# Single replacements in a minibinder against an ARM repeat protein

The target was an ARM repeat superfamily protein from Pentapetalae.

Target sequence: MLDQRRMKIVEIGGAQELLNMLGSARDERTQKEALKALSALSKSDEAVKALHNGGAISVIKSTPDTFEDAEIGAYKSNLLKRFQDLRYDISS

Starting minibinder sequence: SYEEFLAILQHIIKAAIRKIKELKIELAQGGQDDPEFIDVIGIFERQLSELKIQVVKTKAKIANQ

All structures and effects on binding described here were computed, and none was measured experimentally.

## p.Gln54Asn

Against the starting sequence, the p.Gln54Asn variant won on predicted affinity. Position 54 lay in the binder's second helix, where neither amide kept a consistent contact with the target. Elsewhere, target Arg5 gained a salt bridge with binder Glu26 and a hydrogen bond to the backbone of binder Gly31, so the benefit may have been indirect. This variant became the parent sequence.

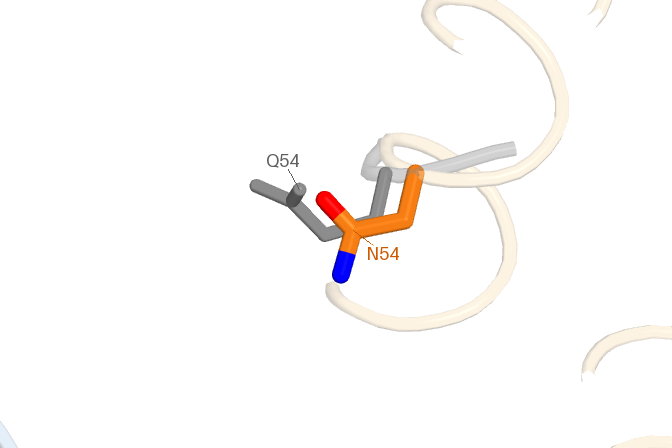
The p.Gln54Asn site, with the old side chain gray and the new one orange; target residues, blue in close-ups, are too distant to appear here. Each close-up shows one of several predicted models, with close polar atoms joined by dashes; the text goes by what most predictions agree on, which may be fewer bonds.

## p.Glu50Gln

The p.Glu50Gln replacement was predicted to be a wash. It removed a negative charge from the binder's second helix while keeping much the same shape. Neither side chain engaged the target steadily, which probably explains the indifference. Glu50 stayed.

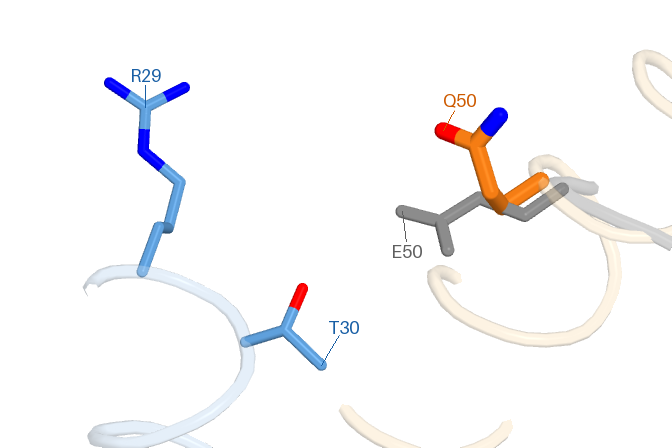
The p.Glu50Gln site with target Arg29 and Thr30.

## p.Gln47Ile

Modelled binding to the target was severely impaired by p.Gln47Ile. Gln47, in the binder's second helix, had rested against target Met21. With isoleucine, the binder could not be placed reliably, so there were no trustworthy contacts to explain the loss. The parent sequence was retained.

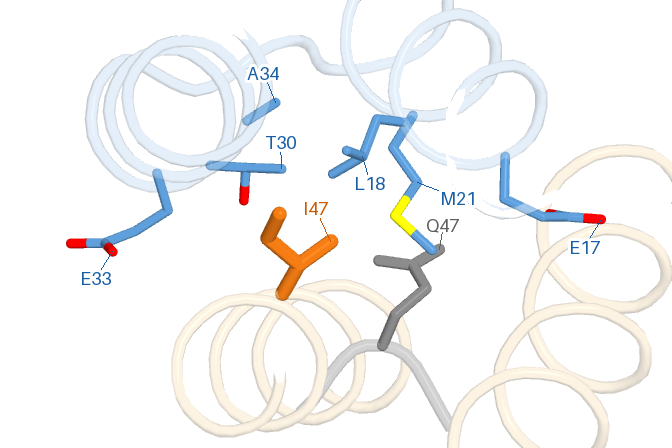
The p.Gln47Ile site with target Glu17, Leu18, Met21, Thr30, Glu33 and Ala34.

## p.Phe37Asp

Compared with the parent sequence, the p.Phe37Asp variant lost heavily on predicted affinity. Phe37 had projected from the binder's second helix onto target Met1, Arg5 and Ile9, and the variant gave no convincing complex. A short carboxylate, costly to strip of water, was presumably a poor substitute for a ring on this largely nonpolar patch. Phe37 was kept.

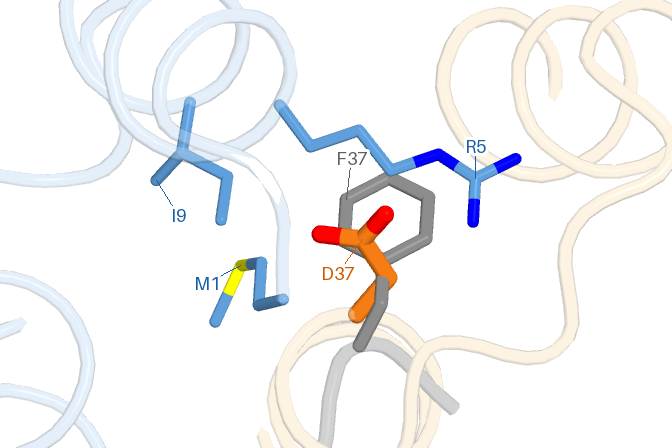
The p.Phe37Asp variant laid onto the parent's pose, with target Met1, Arg5 and Ile9.

## p.Phe37Val

The prediction for p.Phe37Val was a major setback. Valine kept binder position 37 hydrophobic, yet no dependable binding mode emerged. Hydrophobicity alone was therefore not enough: covering target Met1, Arg5 and Ile9 probably required the reach and broad face of phenylalanine. The replacement was dropped.

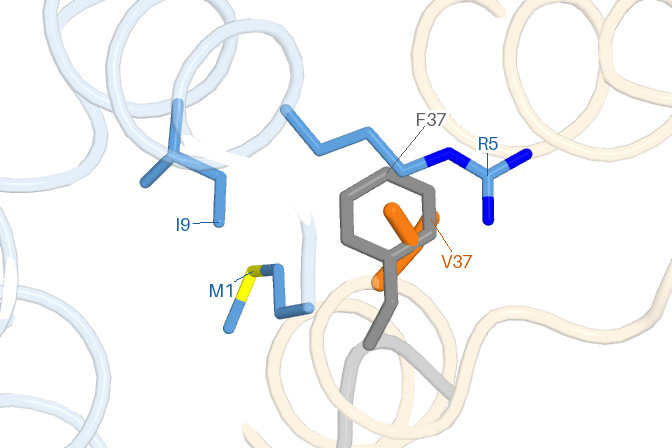
The p.Phe37Val variant superposed on the parent's pose, beside target Met1, Arg5 and Ile9.

## p.Leu27Arg

Computed binding was greatly weakened by p.Leu27Arg. Leu27, in the binder's first helix, had hydrogen-bonded to target Arg5 through its backbone, as arginine could also do in principle. A positive charge near Arg5 may have been repulsive, or leucine may have supported the binder's own fold, but the variant's placement was too uncertain to tell. Leu27 remained.

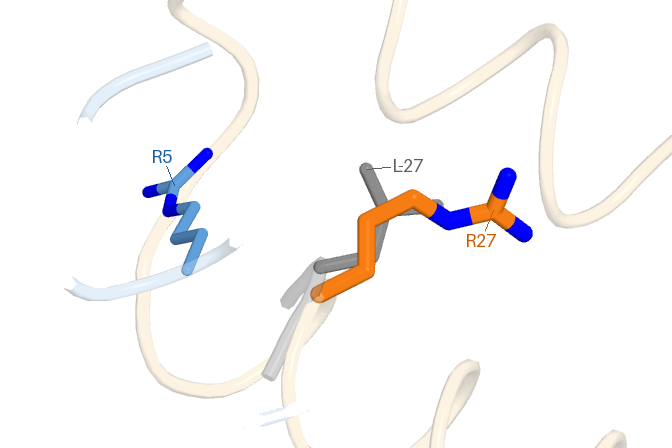
The p.Leu27Arg site with target Arg5.

## p.Glu26Tyr

The p.Glu26Tyr variant fell far behind the parent sequence on predicted affinity. Glu26, in the binder's first helix, had lain against target Arg5 and Lys8, holding Arg5 by a salt bridge and a backbone hydrogen bond. Tyrosine still touched both and added packing and a hydrogen bond with target Gln4. However, the polar links to Arg5 disappeared, as did the salt bridge from binder Glu36 to target Arg6. Charge pairing seemed to matter more here than extra surface, and Glu26 was retained.

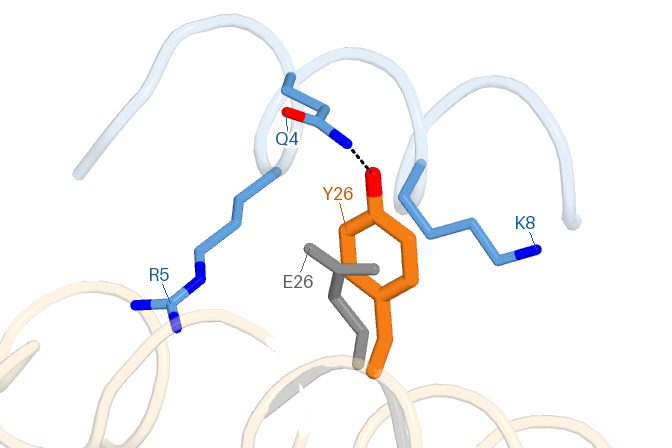
The p.Glu26Tyr site with target Gln4, Arg5 and Lys8.

## p.Lys19Ile

The p.Lys19Ile replacement was a predicted improvement. In the binder's first helix, Lys19 had contacted target Ile12 and Gly13, whereas isoleucine sat against target Ile12 and Glu17. Binder Glu22 traded its salt bridge with target Lys8 for packing against target Ile12, binder Ile43 reached target Ala37, and binder Phe44 lost contact with target Glu17. A branched hydrocarbon plausibly suited the surface around target Ile12 better than a flexible, charged lysine. Ile19 joined Asn54 in the parent sequence.

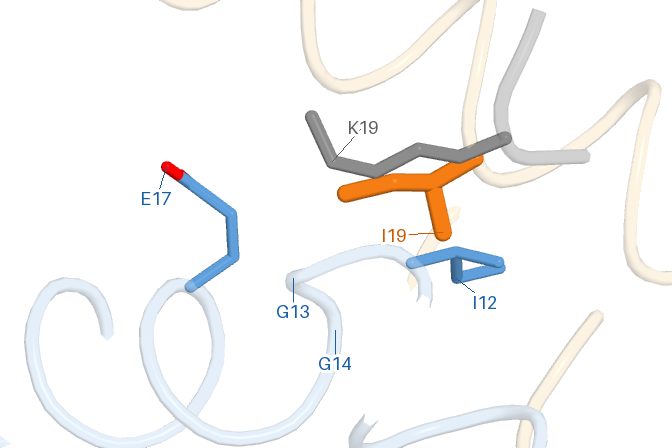
The p.Lys19Ile site with target Ile12, Gly13, Gly14 and Glu17.

## p.Asp34Phe

Modelled binding suffered badly with p.Asp34Phe. Asp34, in the loop between the binder's helices, had touched target Met1 and formed a salt bridge with Arg5. Phenylalanine instead lay against target Leu2, Arg5 and Arg6, and the binder shifted. New contacts appeared, including binder Asp33 with target Leu2, but binder Leu23 left target Ile12, while target Arg5 lost its packing with binder Glu26 and its hydrogen bond to the backbone of binder Leu27. The aspartate, which was kept, probably helped to set the binder's position.

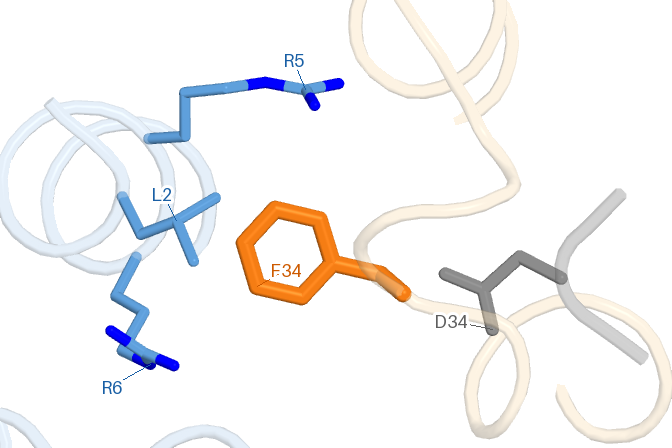
The p.Asp34Phe site with target Leu2, Arg5 and Arg6, the old binder laid onto the new pose.

## p.Glu36Asp

The p.Glu36Asp variant tied with the parent sequence on predicted affinity. Glu36, early in the binder's second helix, had formed salt bridges with target Arg6 and Lys43, touched Met1 and Ala40, and hydrogen-bonded to the Met1 backbone. The shorter aspartate kept only the packing against Met1, and binder Ile43 lost target Ala37. These losses cost surprisingly little, perhaps because solvent-exposed ion pairs often contribute little net energy. Glu36 stayed.

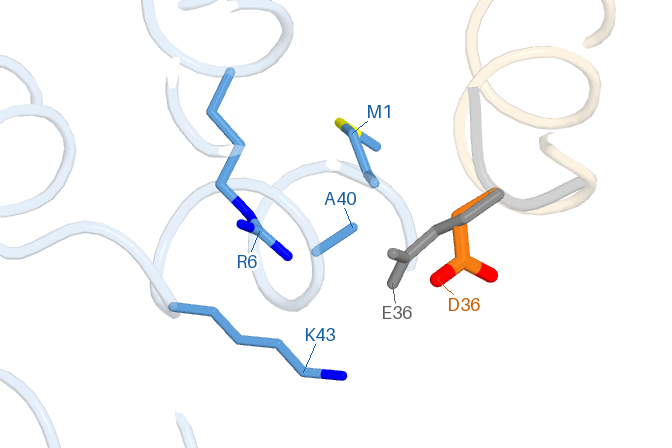
The p.Glu36Asp site with target Met1, Arg6, Ala40 and Lys43.

## p.Phe37Asp in the Ile19 background

In the parent sequence carrying Ile19, p.Phe37Asp was again a severe predicted setback. With the binder's ring removed from target Met1, Arg5 and Ile9, no reliable complex was obtained. The altered packing on the first helix apparently could not compensate, and the variant was set aside.

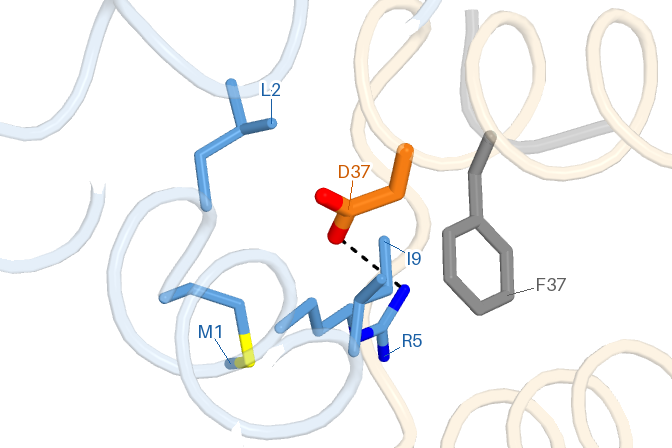
The p.Phe37Asp site with target Met1, Leu2, Arg5 and Ile9.

## p.Phe37Val in the Ile19 background

Predicted binding was also sharply impaired by p.Phe37Val. Without phenylalanine against target Met1, Arg5 and Ile9, the binder's position was once more uncertain. Both smaller side chains had now fared badly in both backgrounds, suggesting a need for bulk at this site. Phe37 remained.

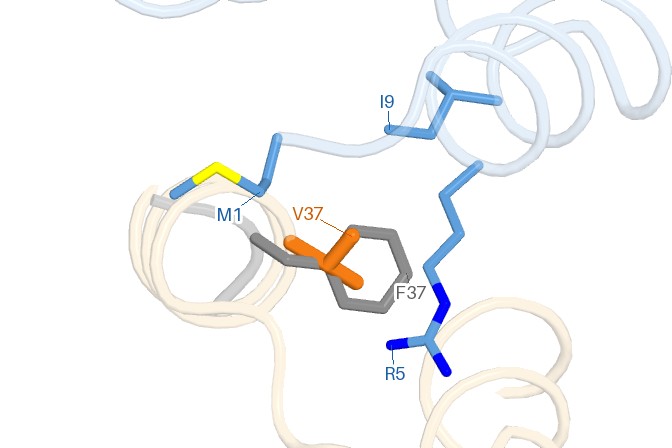
The p.Phe37Val site with target Met1, Arg5 and Ile9.

## p.Glu50Gln in the Ile19 background

Against this parent sequence, the p.Glu50Gln variant drew level on computed affinity. Binder position 50 still had no persistent partner on the target, as either acid or amide. Binder Phe44 regained contact with target Glu17 without evident benefit, and the replacement was not carried forward.

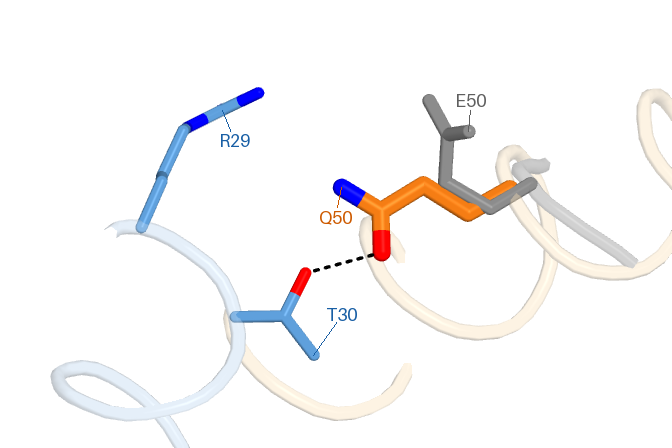
The p.Glu50Gln site beside target Arg29 and Thr30.

## p.Gln47Ile in the Ile19 background

This time p.Gln47Ile was predicted to be an improvement. Where glutamine had touched only target Met21, isoleucine fitted against Met21, Thr30, Glu33 and Ala34, probably burying more nonpolar surface. The binder's own Ile12 also came to rest on target Asn20 and Met21, although binder Glu50 now lay near the similarly charged target Asp27.

The earlier, much poorer variant with this replacement differed only in having lysine at binder position 19. The value of Ile47 thus depended on a residue in the other helix, perhaps through the way the helices settled together on the target. Ile47 entered the parent sequence.

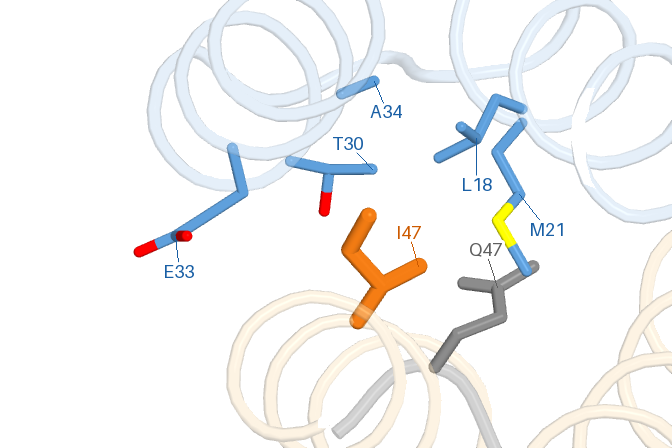
The p.Gln47Ile site with target Leu18, Met21, Thr30, Glu33 and Ala34.

## p.Glu50Gln in the Ile47 background

Modelled binding was preserved with p.Glu50Gln. Binder Glu50 now formed a salt bridge with target Arg29 while sitting close to target Asp27. Glutamine gave up the bridge and leaned on Asp27, which also gained a hydrogen bond from binder Asn54. Removing an attraction and a repulsion together may have roughly cancelled out. Glu50 was retained.

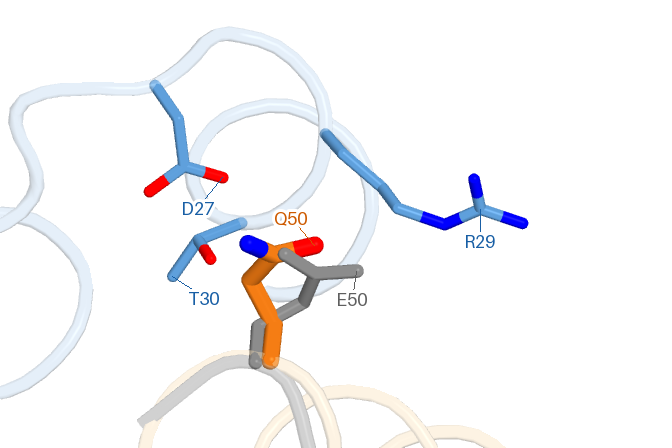
The p.Glu50Gln site with target Asp27, Arg29 and Thr30.

## p.Ile47Met

The p.Ile47Met variant lost to the parent sequence on predicted affinity. Methionine met the same target residues as isoleucine, namely Met21, Thr30, Glu33 and Ala34, so its contacts alone did not explain the decline. Neighbouring binder Arg46 did lose its packing against target Glu33, hinting that the longer, more flexible side chain fitted less neatly. Ile47 stayed.

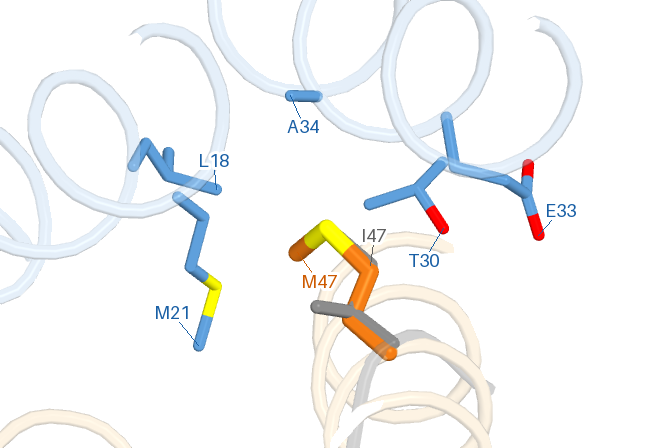
The p.Ile47Met site with target Leu18, Met21, Thr30, Glu33 and Ala34.

## p.Phe5Asp

The p.Phe5Asp replacement came out as a wash in the predictions. Phe5, early in the binder's first helix, had rested against Arg26 in a target loop, and aspartate formed a salt bridge with that same arginine. Meanwhile, binder Arg46 lost its packing against target Glu33, and binder Glu50 its bridge to target Arg29. The new ion pair may have offset these losses. The parent sequence was unchanged.

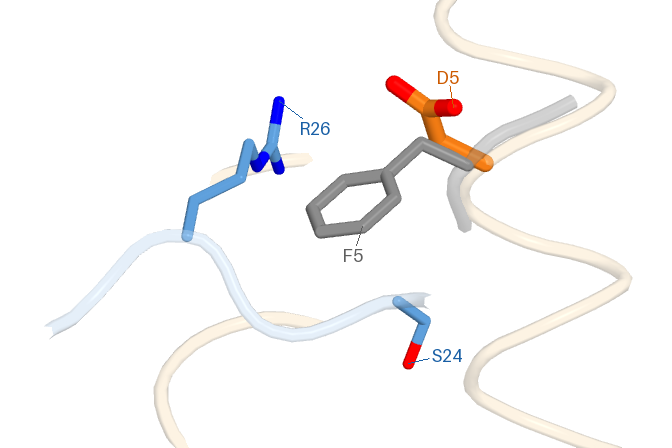
The p.Phe5Asp site with target Ser24 and Arg26.

## p.Lys19Ile + p.Gln47Ile + p.Gln54Asn

The best design overall carried p.Lys19Ile + p.Gln47Ile + p.Gln54Asn. Its predicted binding was far better than that of the starting sequence, and its interface was modelled with confidence.

Final sequence: SYEEFLAILQHIIKAAIRIIKELKIELAQGGQDDPEFIDVIGIFERILSELKINVVKTKAKIANQ

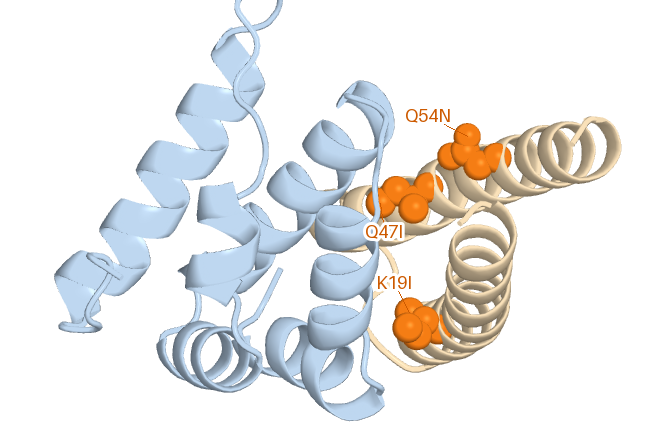
The whole final complex, with the target pale blue, the binder pale orange and the side chains that differ from the start as orange spheres.

At the target's N-terminal end, the predictions favored a large hydrophobic residue flanked by acids. Binder Phe37 covered target Met1, Arg5 and Ile9, while binder Glu26 and Asp34 paired with Arg5. The changes to avoid were smaller side chains at binder position 37, aromatics in place of either acid, and arginine at 27.

Along the target's helices, the predictions favored compact, branched hydrophobic residues: isoleucine at binder position 19 against target Ile12, and at 47 against target Met21, Thr30, Glu33 and Ala34. Binder Ile47 helped only alongside Ile19, and methionine served less well there. Binder Leu23, Ile43 and Phe44 extended this nonpolar face but were not varied.

The binder's periphery was more tolerant, accepting aspartate at 5 or 36 and glutamine at 50 with little predicted change. Asparagine was favored over glutamine at 54, although it had no steady target contact in the final model.